Changing a minibinder against a LuxR-type protein

The surface this binder covers is made of neighboring loops and the strands leading into them, with some helical residues alongside. It offers arginines, serines, a leucine, a proline and a glutamate, and belongs to an HTH luxR-type domain-containing protein from Paracoccaceae. The binder has 63 residues and meets it with two helices. All structures and effects on binding here are computed, not measured.

Target sequence: MTKFSNFSTNADRQPAPVHVAVVDAMSEFCDALQGRHTLGEALAHLVRSVGAECGMVVRSRLGGKPQRVAVHDERRGEPVRPLVASYAADHFGAALENARPGSLWLGSSVAGDGTLADWQGARRMREFGVLILASSPSARDHVELHFRQEPLPSLSAAIEAMLPTLVRAWAKRQAGLVSQAIAGHRTRADVTSGKPILGEANPAQLSRAEFRVCLLLSRGLPVEGVSAELGLARSTVRSHLRSIHCKTGTSSLAELVFRLLETGDPEPAGGFRRL

Starting design: MSRAGRKYQRYLDRRQAELERELREKRAAGTLTGEDLENIEESGRNLRKRQRRLERLMRFLES

The two are predicted to dock like this:
Amino acid sequence: MTKFSNFSTNADRQPAPVHVAVVDAMSEFCDALQGRHTLGEALAHLVRSVGAECGMVVRSRLGGKPQRVAVHDERRGEPVRPLVASYAADHFGAALENARPGSLWLGSSVAGDGTLADWQGARRMREFGVLILASSPSARDHVELHFRQEPLPSLSAAIEAMLPTLVRAWAKRQAGLVSQAIAGHRTRADVTSGKPILGEANPAQLSRAEFRVCLLLSRGLPVEGVSAELGLARSTVRSHLRSIHCKTGTSSLAELVFRLLETGDPEPAGGFRRL
Amino acid sequence: MSRAGRKYQRYLDRRQAELERELREKRAAGTLTGEDLENIEESGRNLRKRQRRLERLMRFLES
């Protein structure tokens, strides 16, 4: 009466193949494309699931500069050059003008010593992948992924197998999603650009708790020190940091701290700005 | 220079024709979105900028 009596081995107990992680990340990305999550959250999951360190969703119009739709950058605890640029167009050149949706392009397939190679050397990256989501004469949408080590062939194959599904999901994305994401990046940057984050104007509209977290970070406390000083659980501080990142348009703790130190604390009187 | 100018002009002509074809095909199929139109219009502006730059260079070289 059962369909499973013919299983004959324990092979099914092996660790899940890497493509299972890719399928899970694809489901999250599809939810984001329907507005249930941000593209940044979905990109973060994809980056982690494929073992990349950082990634970017990019729109390129013919003859225009690439536009960041979403960006995610995992921190490793050392000073690193952050991901702020798109590299696909510069590295592959005119070949990308005819790229087909659903294709995977590997940076190592083209010899180069340009800006990608310089950034890879500085960031200690070994591979660069480009996932083409949409392509027309007027615009290309793609994902850029950066790997600290060369991805295994099985991972590349899993990504290639899932790309047709991602392309279909991308085509059915919520109307205006990309334009809103691009505008959201500029709006967050504009809200805090040129104004002290911790100034009286409170340009990021931080809550009282969020302001206190930022103040302590600007004084050089690590997250553990902030937790101890405020008497908050680490999970509570991390929840505040997620909200702070959203309100300030920052994607990492390092970027947040840089922005806080660049604008400085409110100064009651003259004094040193850094230790 | 003239040879390089003609090659660049052919490239601009090809890309312009491609944009025009995209617009025609999407209108005919009923699939043209506001996002598509925005992308086509911006790409067209970019090509017109490059066309004007090429025309200025050619006039300078003829003087």

Each mutant is made from the best design so far and compared with it.

Should N39H/R50L be avoided? In the binder's second helix, N39 hydrogen-bonds to target R61 and rests against A139, while R50 only grazes target G63.

Result: Yes, predicted binding drops sharply, and the mutant cannot be placed reliably on the target. The bulkier histidine may fail to reproduce the asparagine's hydrogen bond, though R50L could share the blame. The starting design stays.

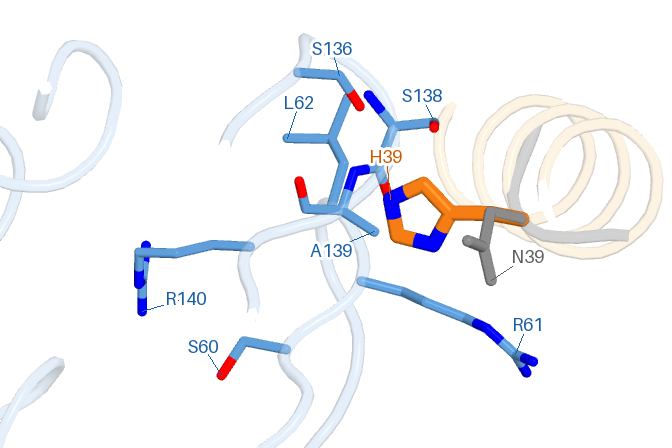
N39H near target R61 and A139, with the old side chain gray, the new one orange and target residues blue. Throughout, dashed lines are the polar contacts of just the one model drawn; the discussion ignores those that don't recur across predictions.

Quick sanity check on R15I: gain, loss, or wash? Binder R15, in the first helix, lies against target L62 and forms a salt bridge with target E97.

Result: A large predicted loss, with no dependable binding position. Isoleucine is short, branched and uncharged, so it probably cannot replace arginine's reach toward L62 or its attraction to E97. The binder keeps R15.

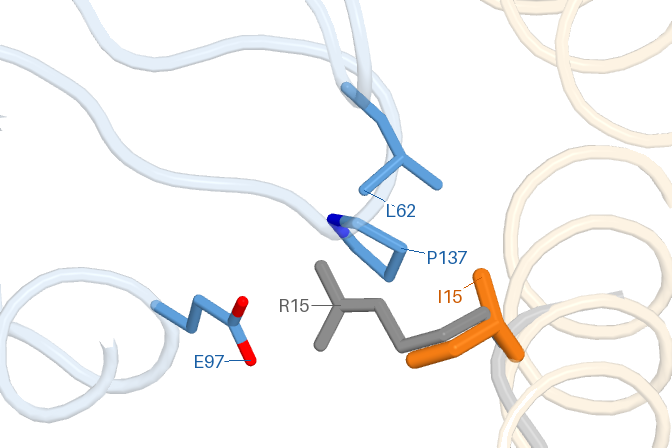
R15I beside target L62, E97 and P137.

Which direction does affinity move with E22Q/K26V? In the binder's first helix, E22 hydrogen-bonds to target S136 and S138, including the S138 backbone, and touches P137. Binder K26 just brushes target S136.

Result: Steeply downward in the prediction, leaving the new contacts uncertain. A carboxylate accepts hydrogen bonds through both oxygens, so it may suit this serine-rich turn better than glutamine's amide. K26V may also contribute, and neither change is kept.

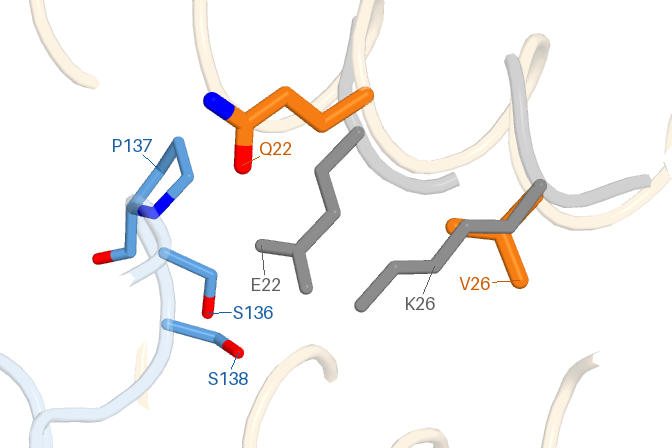
E22Q/K26V beside target S136, P137 and S138.

Should E18T/R50K be avoided? Binder E18, in the first helix, leans on target P137, and binder R50 sits at the fringe by target G63.

Result: Yes, modelled binding drops, and no clear bound arrangement emerges. Threonine may be too short to cover the proline and is less suited to a helix, but its effect cannot be separated from the lysine's. Both are dropped.

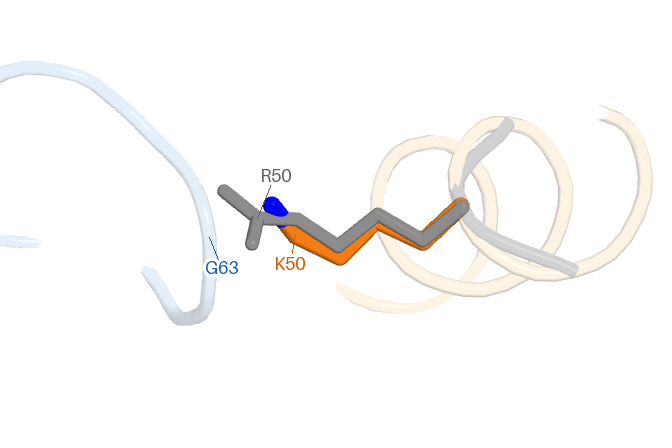
R50K near target G63.

Is Y11A/N46T a gain, a loss, or a wash? Y11 in the binder's first helix hydrogen-bonds to target E97. N46 in its second helix hydrogen-bonds to the backbone of target L62 and touches G63.

Result: A predicted loss, without a trustworthy placement. Alanine lacks tyrosine's hydroxyl, and threonine may not reach the target backbone as asparagine does. Either could explain the decline, and the starting design stands.

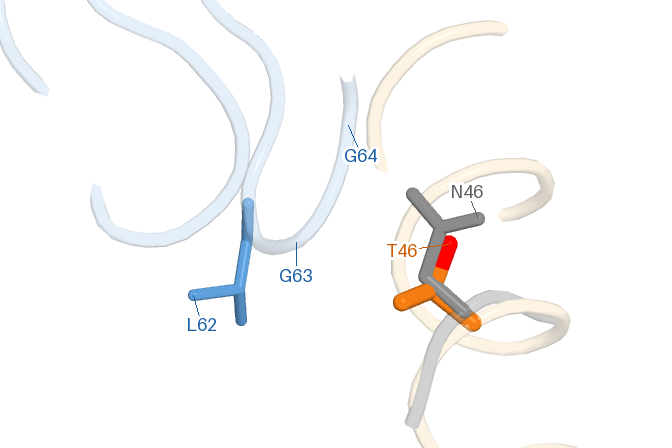
N46T beside target L62, G63 and G64.

Which way does affinity go with E38R/R50K? In the binder's second helix, E38 forms a salt bridge with target R61, while R50 makes only glancing contact with target G63.

Result: Downward, as computed, and the binding position is unresolved. Reversing the charge opposite R61 probably turns attraction into repulsion, although R50K has not been tested alone. The pair is set aside.

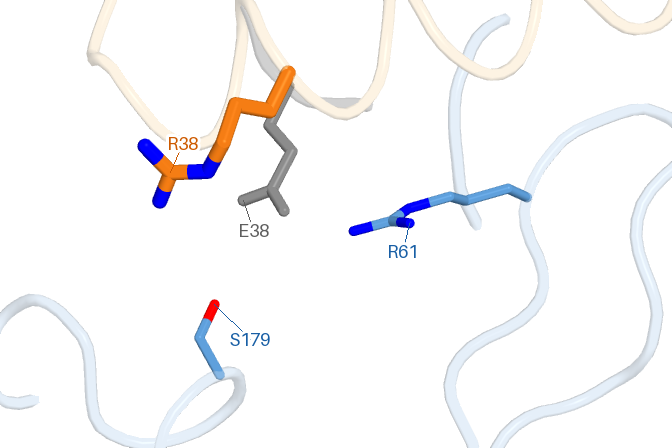
E38R near target R61 and S179.

Should F60E be avoided? Binder F60 lies near the end of the second helix and has no consistent contact with the target.

Result: No, it greatly boosts predicted binding, and this mutant becomes the best design so far. E60 makes no lasting contact either, so contacts do not explain the gain. Replacing an oily ring with an acid might favor the helical fold in this arginine-rich stretch, or discourage a competing arrangement.

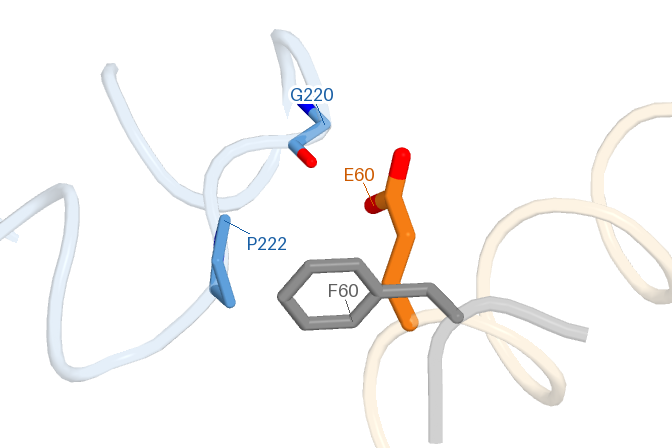
F60E with target G220 and P222.

A quick check on S43H: gain, loss, or wash? Binder S43, in the second helix, nestles against target L62 and S138 and hydrogen-bonds to the backbone of each.

Result: A heavy loss in the model, with no settled bound structure. The serine sits between two target loops, where a histidine ring probably lacks room. The change is discarded.

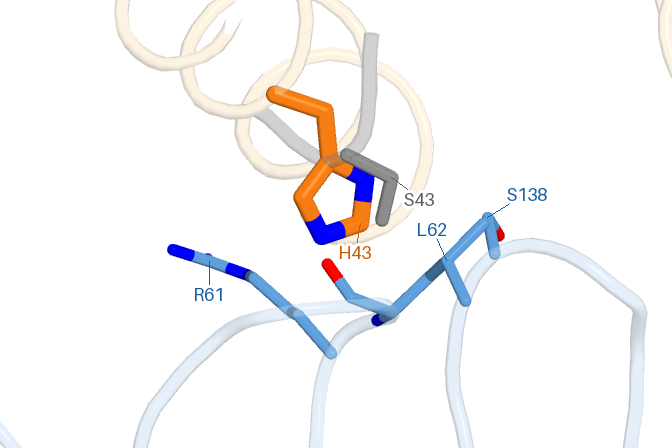
S43H among target R61, L62 and S138.

Which direction does affinity move with S43Y? This replaces the same binder serine that bridges the backbones of target L62 and S138.

Result: Far downward, by prediction, and the new contacts cannot be assigned. Tyrosine retains a hydroxyl but carries it at the end of a large ring, which again suggests crowding. The F60E design remains the best so far.

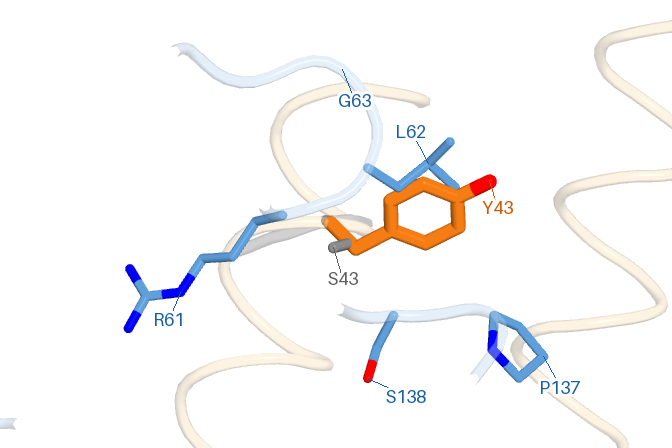
S43Y among target L62, G63, P137 and S138.

Should R24E/S43A be avoided? Binder R24, in the first helix, has no regular partner on the target, while binder S43 hydrogen-bonds to both target loops.

Result: No, predicted binding improves, and both changes join F60E. A43 still fits against target L62 and S138 without the serine's hydrogen bonds, and E24 gains no stable contact. Small size therefore seems more important than a hydroxyl at position 43, though the gain could come from either change.

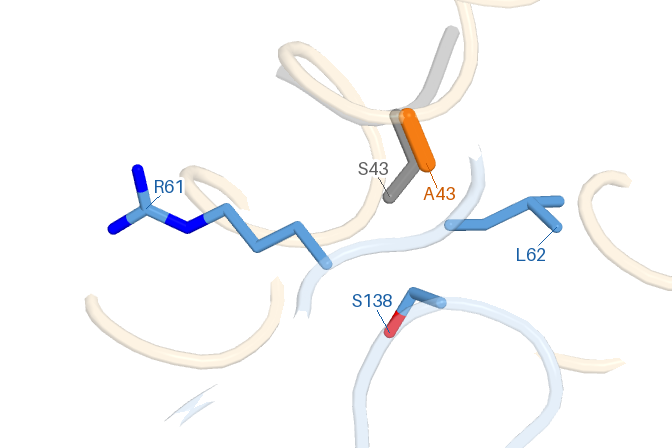
S43A among target R61, L62 and S138.

Gain, loss, or wash for E35V? Binder E35, near the start of the second helix, lies against target R59 and forms salt bridges with both R59 and R173.

Result: A large computed loss, and the mutant finds no convincing position. Valine cannot pair with either arginine, so the binder likely loses an electrostatic anchor. E35 is retained.

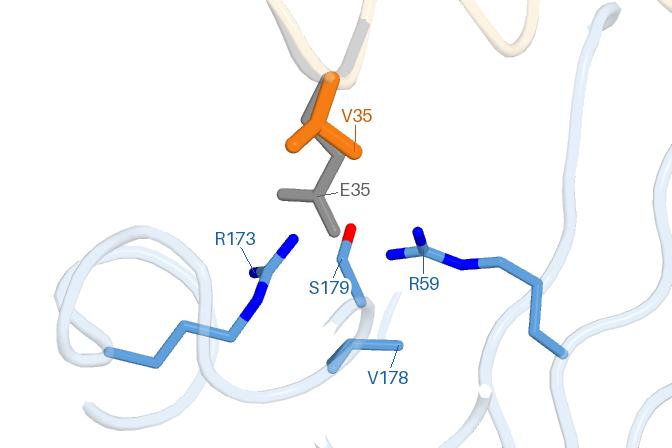
E35V near target R59, R173, V178 and S179.

Where does affinity go with E22Q/E35A? Binder E22 hydrogen-bonds to target S136 and S138, and binder E35 pairs with target R59 and R173.

Result: Sharply downward in the prediction, with no reliable picture of the complex. Both acids are neutralized at once, which probably weakens two separate attachments, though their shares are unknown. Neither change is carried forward.

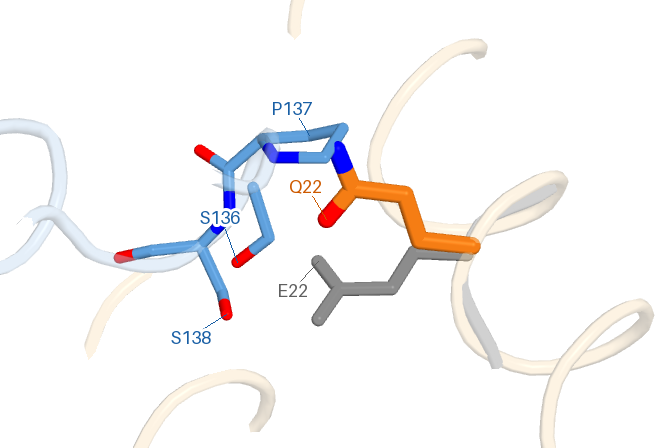
E22Q beside target S136, P137 and S138.

Should E41Q/M58Q be avoided? Both residues belong to the binder's second helix, and neither touches the target consistently.

Result: No, modelled binding rises, and both changes enter the best design so far. The glutamines form no persistent target contacts, so the interface offers no direct explanation. An effect on the binder's charge or helix stability is possible, and neither change can be credited alone.

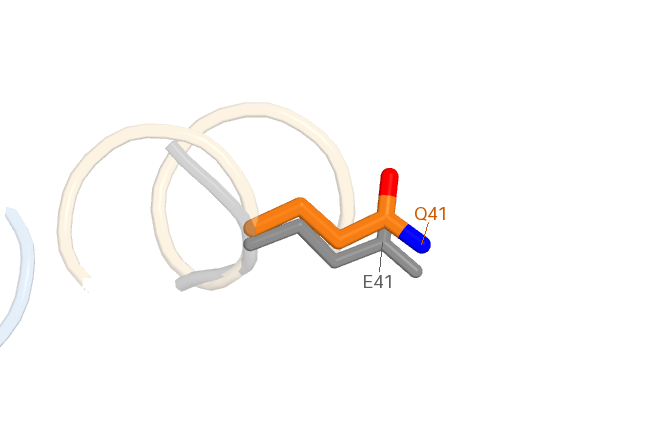
E41Q, with no target residue close enough to be drawn.

Quick sanity check on E18A/A43H: gain, loss, or wash? Binder E18 rests on target P137, and binder A43 is tucked between target L62 and S138.

Result: A large predicted loss, with the placement left in doubt. Histidine at position 43 was already damaging alone, so crowding is the likely cause, perhaps compounded by less contact with P137. The mutant is not kept.

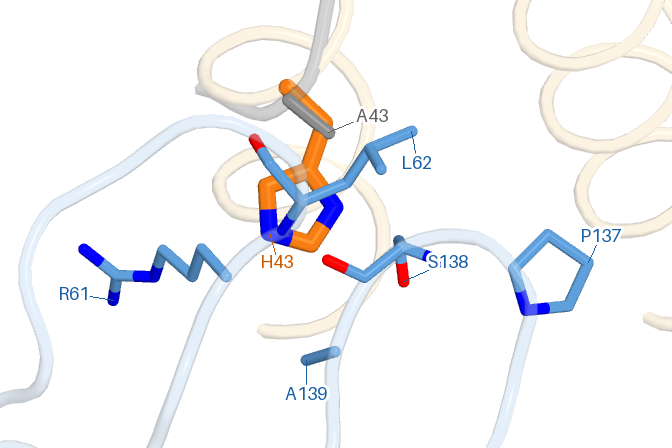
A43H among target R61, L62, P137 and S138.

Which direction does affinity move with E22S/E38I? Binder E22 hydrogen-bonds to target S136 and S138, while binder E38 pairs with target R61.

Result: Far downward, as modelled, with no firm bound arrangement. Serine is probably too short to reach the glutamate's partners, and isoleucine cannot form a salt bridge. Either may be responsible, and both are rejected.

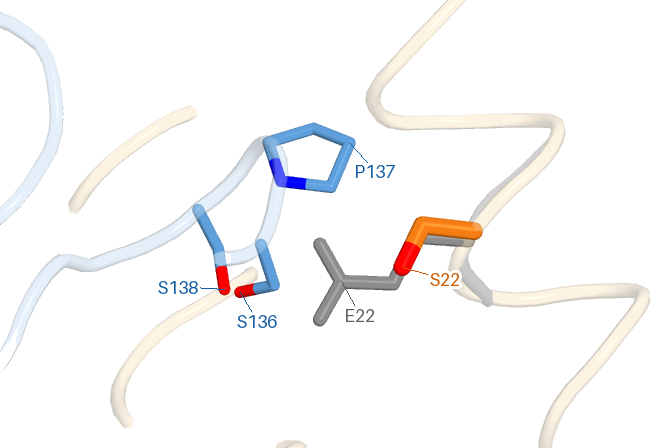
E22S beside target S136, P137 and S138.

The best design overall is R24E/E41Q/S43A/M58Q/F60E. It is predicted to bind far better than the start, and its interface is modelled with confidence.

Final sequence: MSRAGRKYQRYLDRRQAELERELEEKRAAGTLTGEDLENIQEAGRNLRKRQRRLERLQRELES

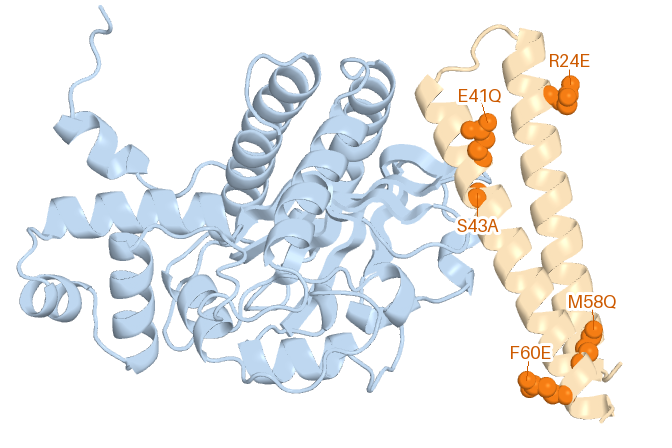
The whole final complex, with the target pale blue, the binder pale orange and side chains that differ from the start as orange spheres.

What does this target want from a binder? The predictions favor acids at binder positions 35 and 38, facing target R59, R173 and R61, and a glutamate at 22 for target S136 and S138. Of these, only E35 was changed alone. They favor a small residue, alanine or serine, at 43, with binder L19, I40 and L47 providing hydrophobic contact to the same loops, though those three were never varied. Arginine is preferred to isoleucine at 15, even though in the final model it touches target L62 without its salt bridge to E97. Paired changes also tentatively support keeping the hydrogen bonds of binder Y11, N39 and N46 and the reach of E18.

The predictions argue against rings at position 43 and against removing or reversing the interface charges. Away from the contacts, they favor glutamate over phenylalanine at 60 and, as a pair, glutamines at 41 and 58.